Researcher: The target is a DUF6303 family protein from Streptomyces: MEIKHDGTPYYAALVCSGTFGEPAAWTLHIVDEDGVMSEALFQWPCCSVPVPLLDRYDALAVIGFAPVTGGVEAWSWNECSREGAGSYFIATARVRPLRADELSAATGPTLKRLGM

The starting binder is a nanobody: EVQLLESGGGLVQAGDSLRLSCAASGRTSSLLEMGWFRQAPGKEREFVAAIYLTRGYSYYADSVKGRFTISRDNAKNTVYLQMNSLKPEDTAIYYCAAAKIIEVTDEVLDSDFDYWGQGTQVTVSS

A model of the two together, with the target as the first chain:
């Protein structure tokens, strides 16, 4: 996905993708200015609760994004219909590309170095 | 479809260095992570190192930390594994792997990666 640094609006989408009888999984996507959702970029398998806020931000930083507004209230939660499978959940928040000074930060998240 | 091609394997003496390369071709724009696994005779394949392709953050198995360095050249769709201070215990087939999705778990598993190379042999003699 081509990332524009000219004020183009982006959204993160966190989707619950579980099926009946299986553990829930969450996937993270980026939605571009035209409303087109990317393929899944991150997956939290076997997770029955929403991904913690800081873990969402760590994943976004890995792919070069930051939240526009921090905090739980920045995320809009919706329950959506799925044909023949009941409902699923999607949460969205406004995000922006990292600035150059943020890209030069000393450390970034290491999503696999620690326990969940 | 993505194809991965490893190169740089060979026979070296303990204490020597080698650099492995993995070139990705095909639909490489969907890749988020690339890495290396290895399999010694009679052992299960084990994780060695991985790098996130967008920001270049890397992580390593404990057994290779401080000796091995993974790096990338996104312009060439290639990752490298610099292996220094090689030991006989590093003898294995080294496989390149690539993923379209980053799995956020407490283990690095073969199933986390979607594409695999054919492997390149590294043999370290004492």
């Amino acid at each position: 996905m081509e990332i524009k640094h000219d004020g183009t609006p982006y959204y993160a989408a966190l989707v619950c993708s579980g099926t009946f009888g299986e553990p829930a999984a969450w996937t993270l996507h980026i939605v571009d200015e035209d409303g087109v959702m990317s393929e899944a970029l991150f997956q939290w398998p076997c997770c029955s609760v929403p991904v913690p806020l800081l873990d969402r931000y760590d994943a976004l930083a890995v792919i070069g994004f930051a939240p526009v507004t921090g905090g739980v209230e920045a995320w809009s939660w919706n329950e959506c219909s799925r044909e023949g499978a009941g409902s699923y959940f999607i949460a969205t928040a406004r995000v922006r590309p990292l600035r150059a000074d943020e890209l030069s930060a000393a450390t970034g998240p290491t999503l696999k170095r620690l326990g969940m | 479809e993505v194809q991965l091609l490893e190169s740089g394997g060979g026979l070296v003496q303990a204490g020597d260095s080698l650099r492995l390369s993995c070139a990705a071709s095909g639909r490489t724009s969907s890749l988020l992570e690339m890495g290396w696994f290895r399999q010694a005779p009679g052992k299960e394949r084990e994780f060695v190192a991985a790098i996130y392709l967008t920001r270049g953050y890397s992580y390593y198995a404990d057994s290779v930390k401080g000796r091995f360095t993974i790096s990338r050249d996104n312009a060439k769709n290639t990752v490298y594994l610099q292996m220094n201070s090689l030991k006989p215990e590093d003898t294995a087939i080294y496989y390149c792997a690539a993923a379209k999705i980053i799995e956020v778990t407490d283990e690095v598993l073969d199933s986390d990666f979607d594409y695999w190379g054919q492997g390149t042999q590294v043999t370290v003699s004492s």

Where does it sit?

Modeller: Its CDR loops meet a target strand spanning Leu41 to Trp44, a helical patch at Ala61 to Ile63, and a loop around Leu111 and Lys112. Numbering is sequential along each chain, not an antibody scheme. Every structure and outcome here is a computed prediction, with no laboratory measurement behind it. Each variant is compared with the reference, the best design so far.

Researcher: Would you expect L32F+E103Y to help the binder engage the target?

Modeller: No, it should hinder engagement severely. In the starting binder, Leu32 in CDR1 rests on target Leu41, while Glu103 in CDR3 touches target Gln43 and hydrogen-bonds through its backbone to target Lys112. The variant has no reliable placement, so neither new aromatic ring can be singled out.

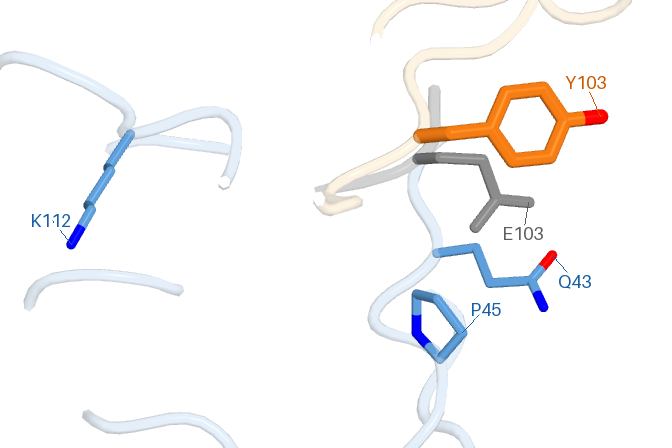
E103Y near target Gln43, Pro45 and Lys112, with the old side chain gray, the new one orange and target residues blue. In every panel, a dashed line is a polar contact in that particular model; the discussion ignores those that don't recur across predictions.

Researcher: How does I101T stack up against the reference?

Modeller: Ahead on predicted binding, so it becomes the reference. Ile101 in CDR3 lies against target Ala40, Phe42 and Gln43. Threonine keeps the first two and hydrogen-bonds to the Ala40 backbone, suggesting that a small polar residue suits this strand edge. Binder Lys100 also gains a salt bridge with target Glu39.

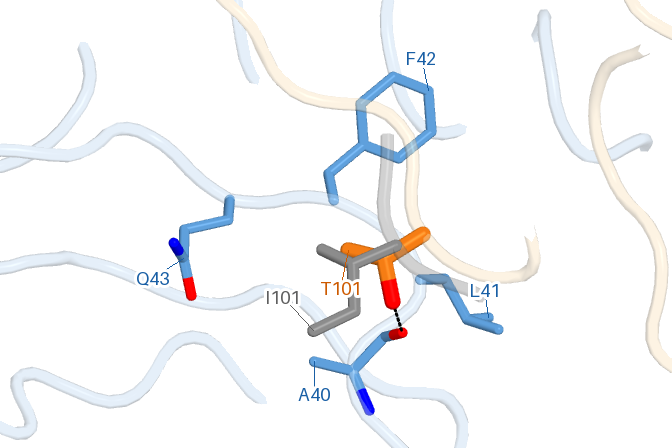
I101T beside target Ala40, Leu41, Phe42 and Gln43.

Researcher: Does R55S weaken binding?

Modeller: Yes, the prediction is weaker. Arg55 in CDR2 contacts target Val62 and hydrogen-bonds to the backbone of target Thr107. Serine only grazes target Val62, Leu103 and Ala106, and is probably too short to replace that bond.

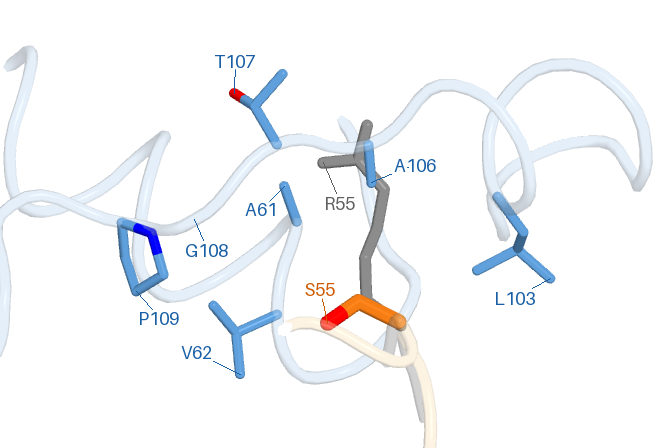
R55S among target Ala61, Val62, Leu103 and Ala106 to Pro109.

Researcher: Does Y57I weaken the interaction?

Modeller: No, the modelled interaction tightens, and we keep the edit. Tyr57 in CDR2 covers target Gly108 and Pro109, whereas isoleucine touches only Gly108. However, binder Arg55, Tyr59 and Val108 gain contacts with target Leu103, Thr110 and Lys112, respectively. A compact hydrophobic side chain may let its neighbours settle closer.

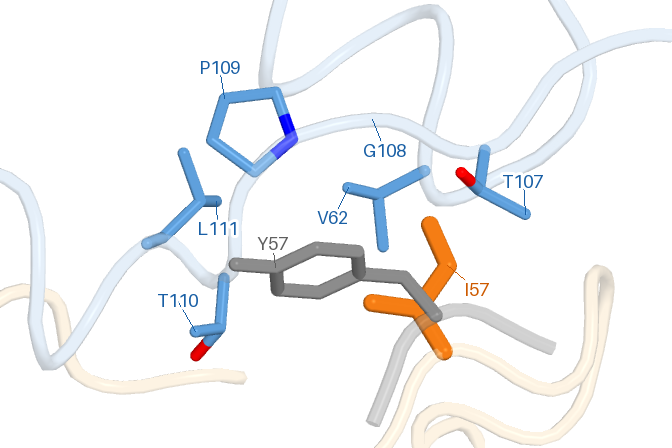
Y57I beside target Val62 and Thr107 to Leu111.

Researcher: Summarise the binding consequence of V104Y.

Modeller: Reduced predicted binding. Val104 in CDR3 pairs its backbone with target Gln43 and nestles against target Trp44 and Leu111. Tyrosine keeps these and adds target Phe42 and Lys112, but contacts elsewhere disappear, including binder Arg55's hydrogen bond to the target Ala61 backbone. The ring may be too bulky for the other loops to stay seated.

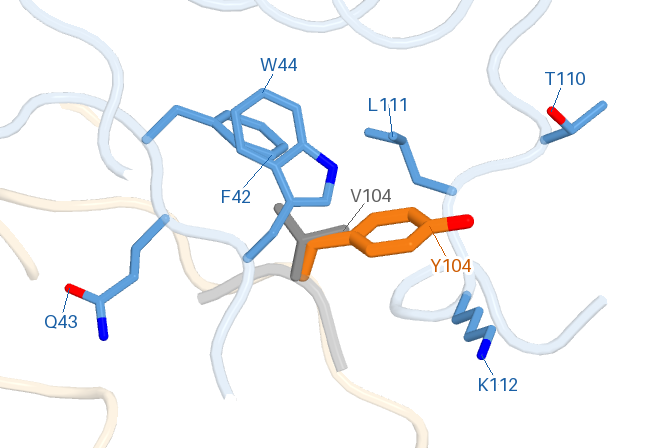
V104Y among target Phe42 to Trp44 and Thr110 to Lys112.

Researcher: Would you expect L32H+E103K to help engagement?

Modeller: Yes, it should help, and both edits carry forward. Binder His32 retains leucine's contact with target Leu41 but not Ile63. Binder Lys103 still touches target Gln43, without glutamate's hydrogen bond to it, and its backbone bond moves from target Lys112 to Arg113. Binder Tyr52 gains target Leu111, though binder Val104 loses it. These trades don't clearly explain the gain or assign it to either edit.

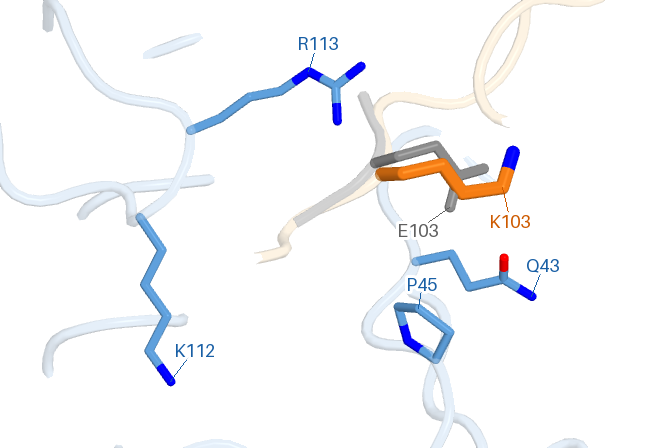
E103K near target Gln43, Pro45, Lys112 and Arg113.

Researcher: Where does I57R stand against the reference?

Modeller: Behind it in predicted binding. Binder Ile57 now leans on target Val62. Arginine exchanges that for a hydrogen bond to the target Pro109 backbone, while binder Tyr52 loses target Leu111 and binder Arg55 loses its bond to target Ala61. As with tyrosine here, a larger side chain seems to cost its neighbours contacts.

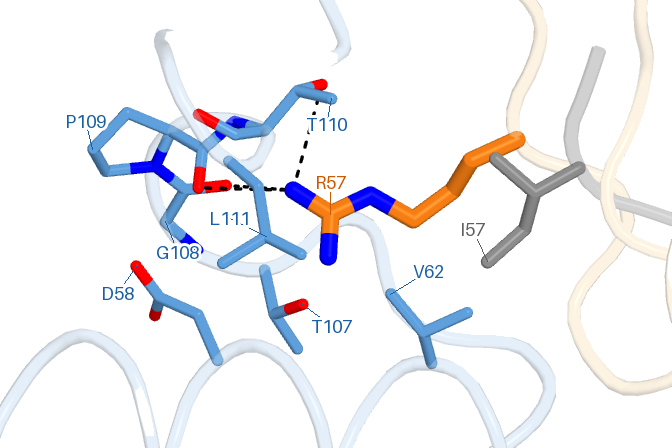
I57R near target Asp58, Val62 and Thr107 to Leu111.

Researcher: Does T54I+V108T weaken binding?

Modeller: No, it is predicted to strengthen it, giving a new reference. In CDR2, Ile54 meets target Ile63 as threonine does, plausibly a better hydrophobic match. In CDR3, Val108's contact with target Arg113 gives way to Thr108 just brushing target Lys112. Binder Tyr59 and Lys103 return to target Lys112, and binder Val104 regains target Leu111. The credit belongs to the pair.

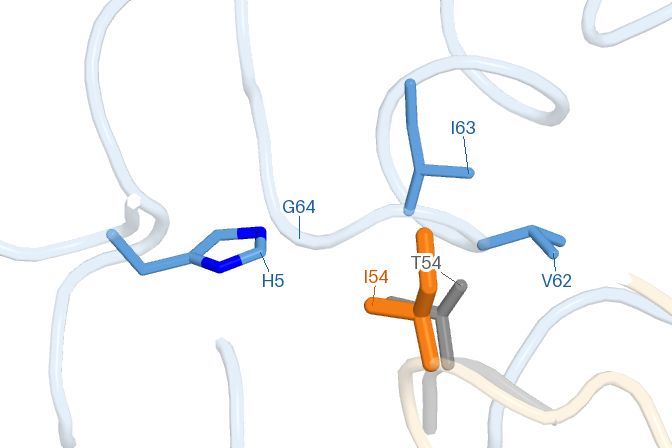
T54I beside target His5, Val62, Ile63 and Gly64.

Researcher: Does K103R weaken the interaction?

Modeller: No, the computed interaction is essentially unaffected, so lysine stays. Binder Arg103 loses lysine's contact with target Gln43 but keeps the backbone bond to target Lys112, and binder Tyr52 gains a bond to the target Leu111 backbone. A main-chain bond needs no particular side chain, which may explain the tolerance for this similar residue.

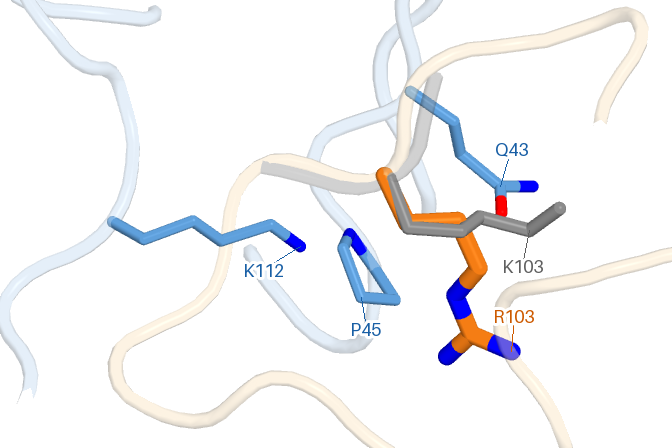
K103R near target Gln43, Pro45 and Lys112.

Researcher: What is the binding consequence of R55L?

Modeller: Greatly reduced binding, as modelled. Binder Arg55 hydrogen-bonds to the target Ala61 backbone and stretches across target Val62, Gly64, Leu98 and Leu103. Leucine retains only Val62 and Leu103. Taken with serine, this suggests the site needs both arginine's reach and its hydrogen-bonding tip.

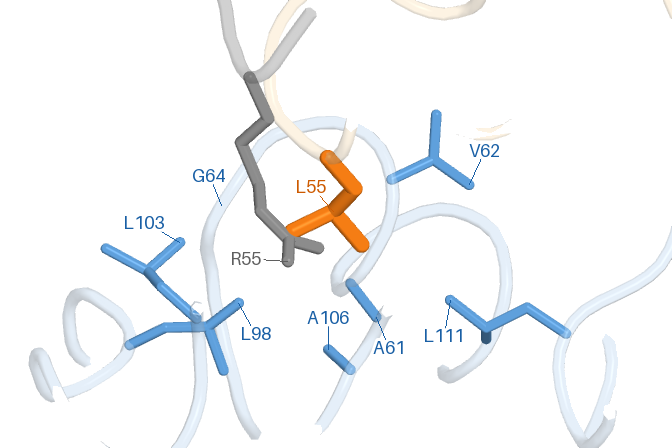
R55L among target Ala61, Val62, Gly64, Leu98, Leu103, Ala106 and Leu111.

Researcher: Should Y52I+T108N help the binder engage?

Modeller: No, it should hinder engagement badly. Tyr52 in CDR2 spans target Val62 and Leu111, but isoleucine reaches only Val62. Binder Asn108 lacks even threonine's faint touch on target Lys112, and the nanobody changes position. Losing the ring is a plausible cause, though the edits aren't separated.

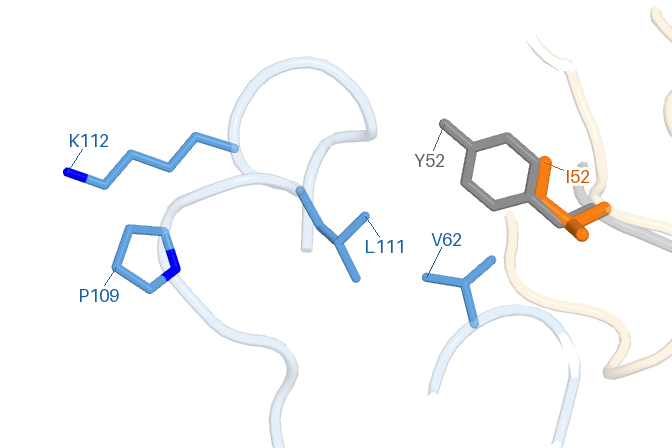
Y52I near target Val62, Pro109, Leu111 and Lys112.

Researcher: How does V104G compare with the reference?

Modeller: It trails in predicted binding. Binder Gly104 keeps the backbone pairing with target Gln43 and adds a hydrogen bond to target Trp44, but gives up valine's packing against target Phe42, Trp44 and Leu111. The salt bridge from binder Asp112 to target Lys112 also goes. Glycine apparently underfills a space that tyrosine crowds.

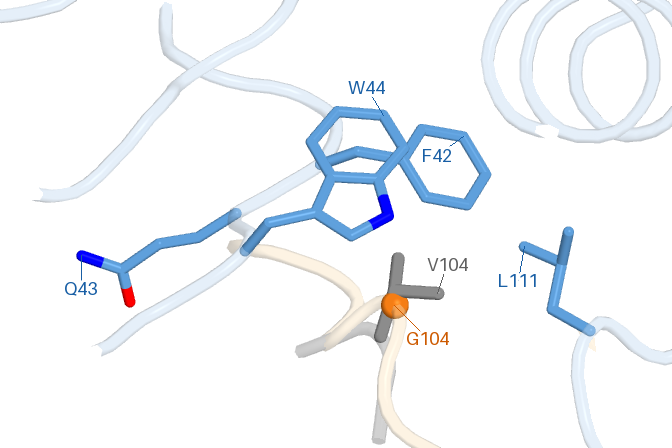
V104G beside target Phe42, Gln43, Trp44 and Leu111.

Researcher: Does Y52A+E107D weaken binding?

Modeller: Yes, binding is expected to fall. Binder Ala52 scarcely reaches target Val62 and, unlike tyrosine, misses Leu111. In CDR3, Asp107 loses glutamate's marginal contact with target Lys112. The nanobody shifts again, and binder Tyr59 and Lys103 also let go of that lysine. This hints once more that the ring steadies the interface, but the second edit may contribute.

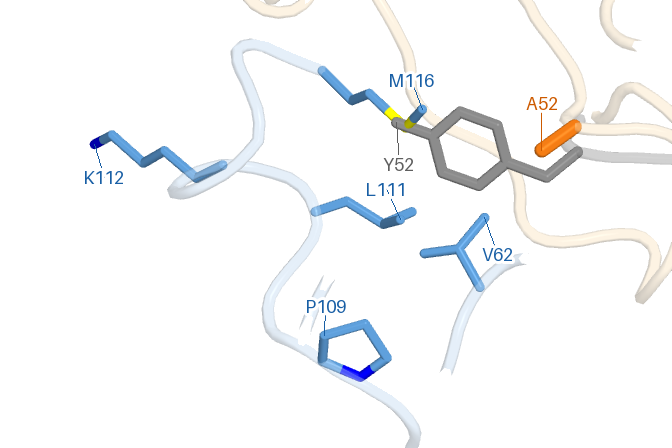
Y52A near target Val62, Pro109, Leu111, Lys112 and Met116.

Researcher: Does T105Y weaken the interaction?

Modeller: Yes, the modelled interaction weakens. Thr105 in CDR3 sits against target Pro45 and hydrogen-bonds to target Lys112. Tyrosine keeps Pro45 but bonds to target Gln43 instead. The short threonine may be better at tying this strand to the target's loop.

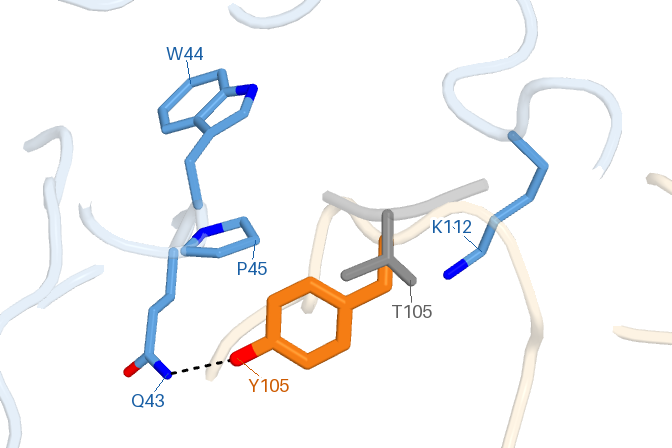
T105Y near target Gln43, Trp44, Pro45 and Lys112.

Researcher: Summarise what I102M does to binding.

Modeller: Predicted binding is reduced. Ile102 in CDR3 pairs its backbone with target Leu41 and Gln43 and rests on target Phe42. Methionine preserves all this and adds side-chain contact with Leu41, so the contacts don't explain the drop. Perhaps β-branched isoleucine holds the strand shape better.

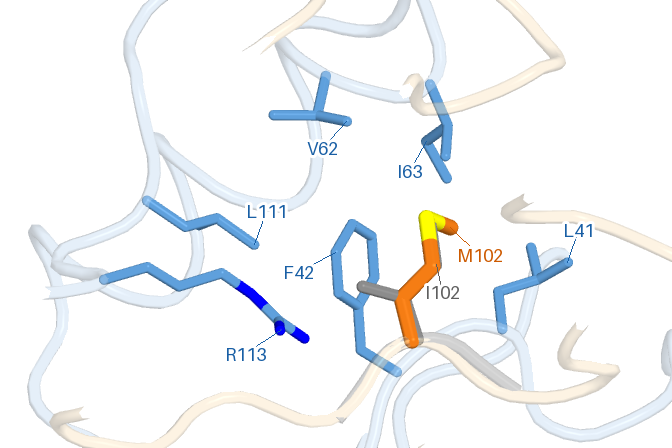
I102M among target Leu41, Phe42, Val62, Ile63, Leu111 and Arg113.

Researcher: Which design is best overall?

Modeller: The one carrying L32H+T54I+Y57I+I101T+E103K+V108T, which is predicted to bind far better than the start, with a confidently modelled interface.

Its sequence is: EVQLLESGGGLVQAGDSLRLSCAASGRTSSLHEMGWFRQAPGKEREFVAAIYLIRGISYYADSVKGRFTISRDNAKNTVYLQMNSLKPEDTAIYYCAAAKTIKVTDETLDSDFDYWGQGTQVTVSS

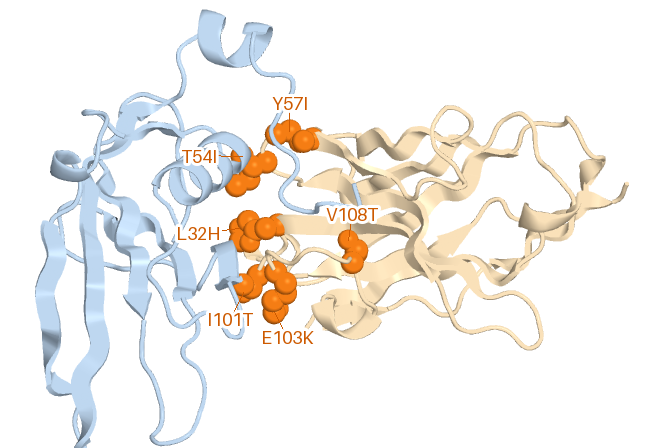
The whole final complex, with the target pale blue, the binder pale orange and side chains that differ from the start as orange spheres.

Researcher: What does this target want from a binder?

Modeller: The predictions favor a CDR3 that pairs its backbone with target Leu41 and Gln43 using β-branched residues. That means Thr101 bonding to target Ala40, Ile102 on target Phe42, Val104 against target Trp44 and Leu111, and Thr105 bonding to target Lys112. Binder position 103 accepts lysine or arginine.

In CDR2, they favor long, hydrogen-bonding Arg55 at the target's helical patch, compact hydrophobic Ile57 beside it, and probably aromatic Tyr52 bridging target Val62 and Leu111. Binder His32, Ile54 and Thr108 are supported only as parts of paired edits.

On the binder, they argue against shortening residues 52 or 55, large side chains at 57, 104 or 105, glycine at 104, methionine at 102, and the Phe32 and Tyr103 combination. An added contact is no assurance of better predicted binding, especially when neighbouring contacts are lost.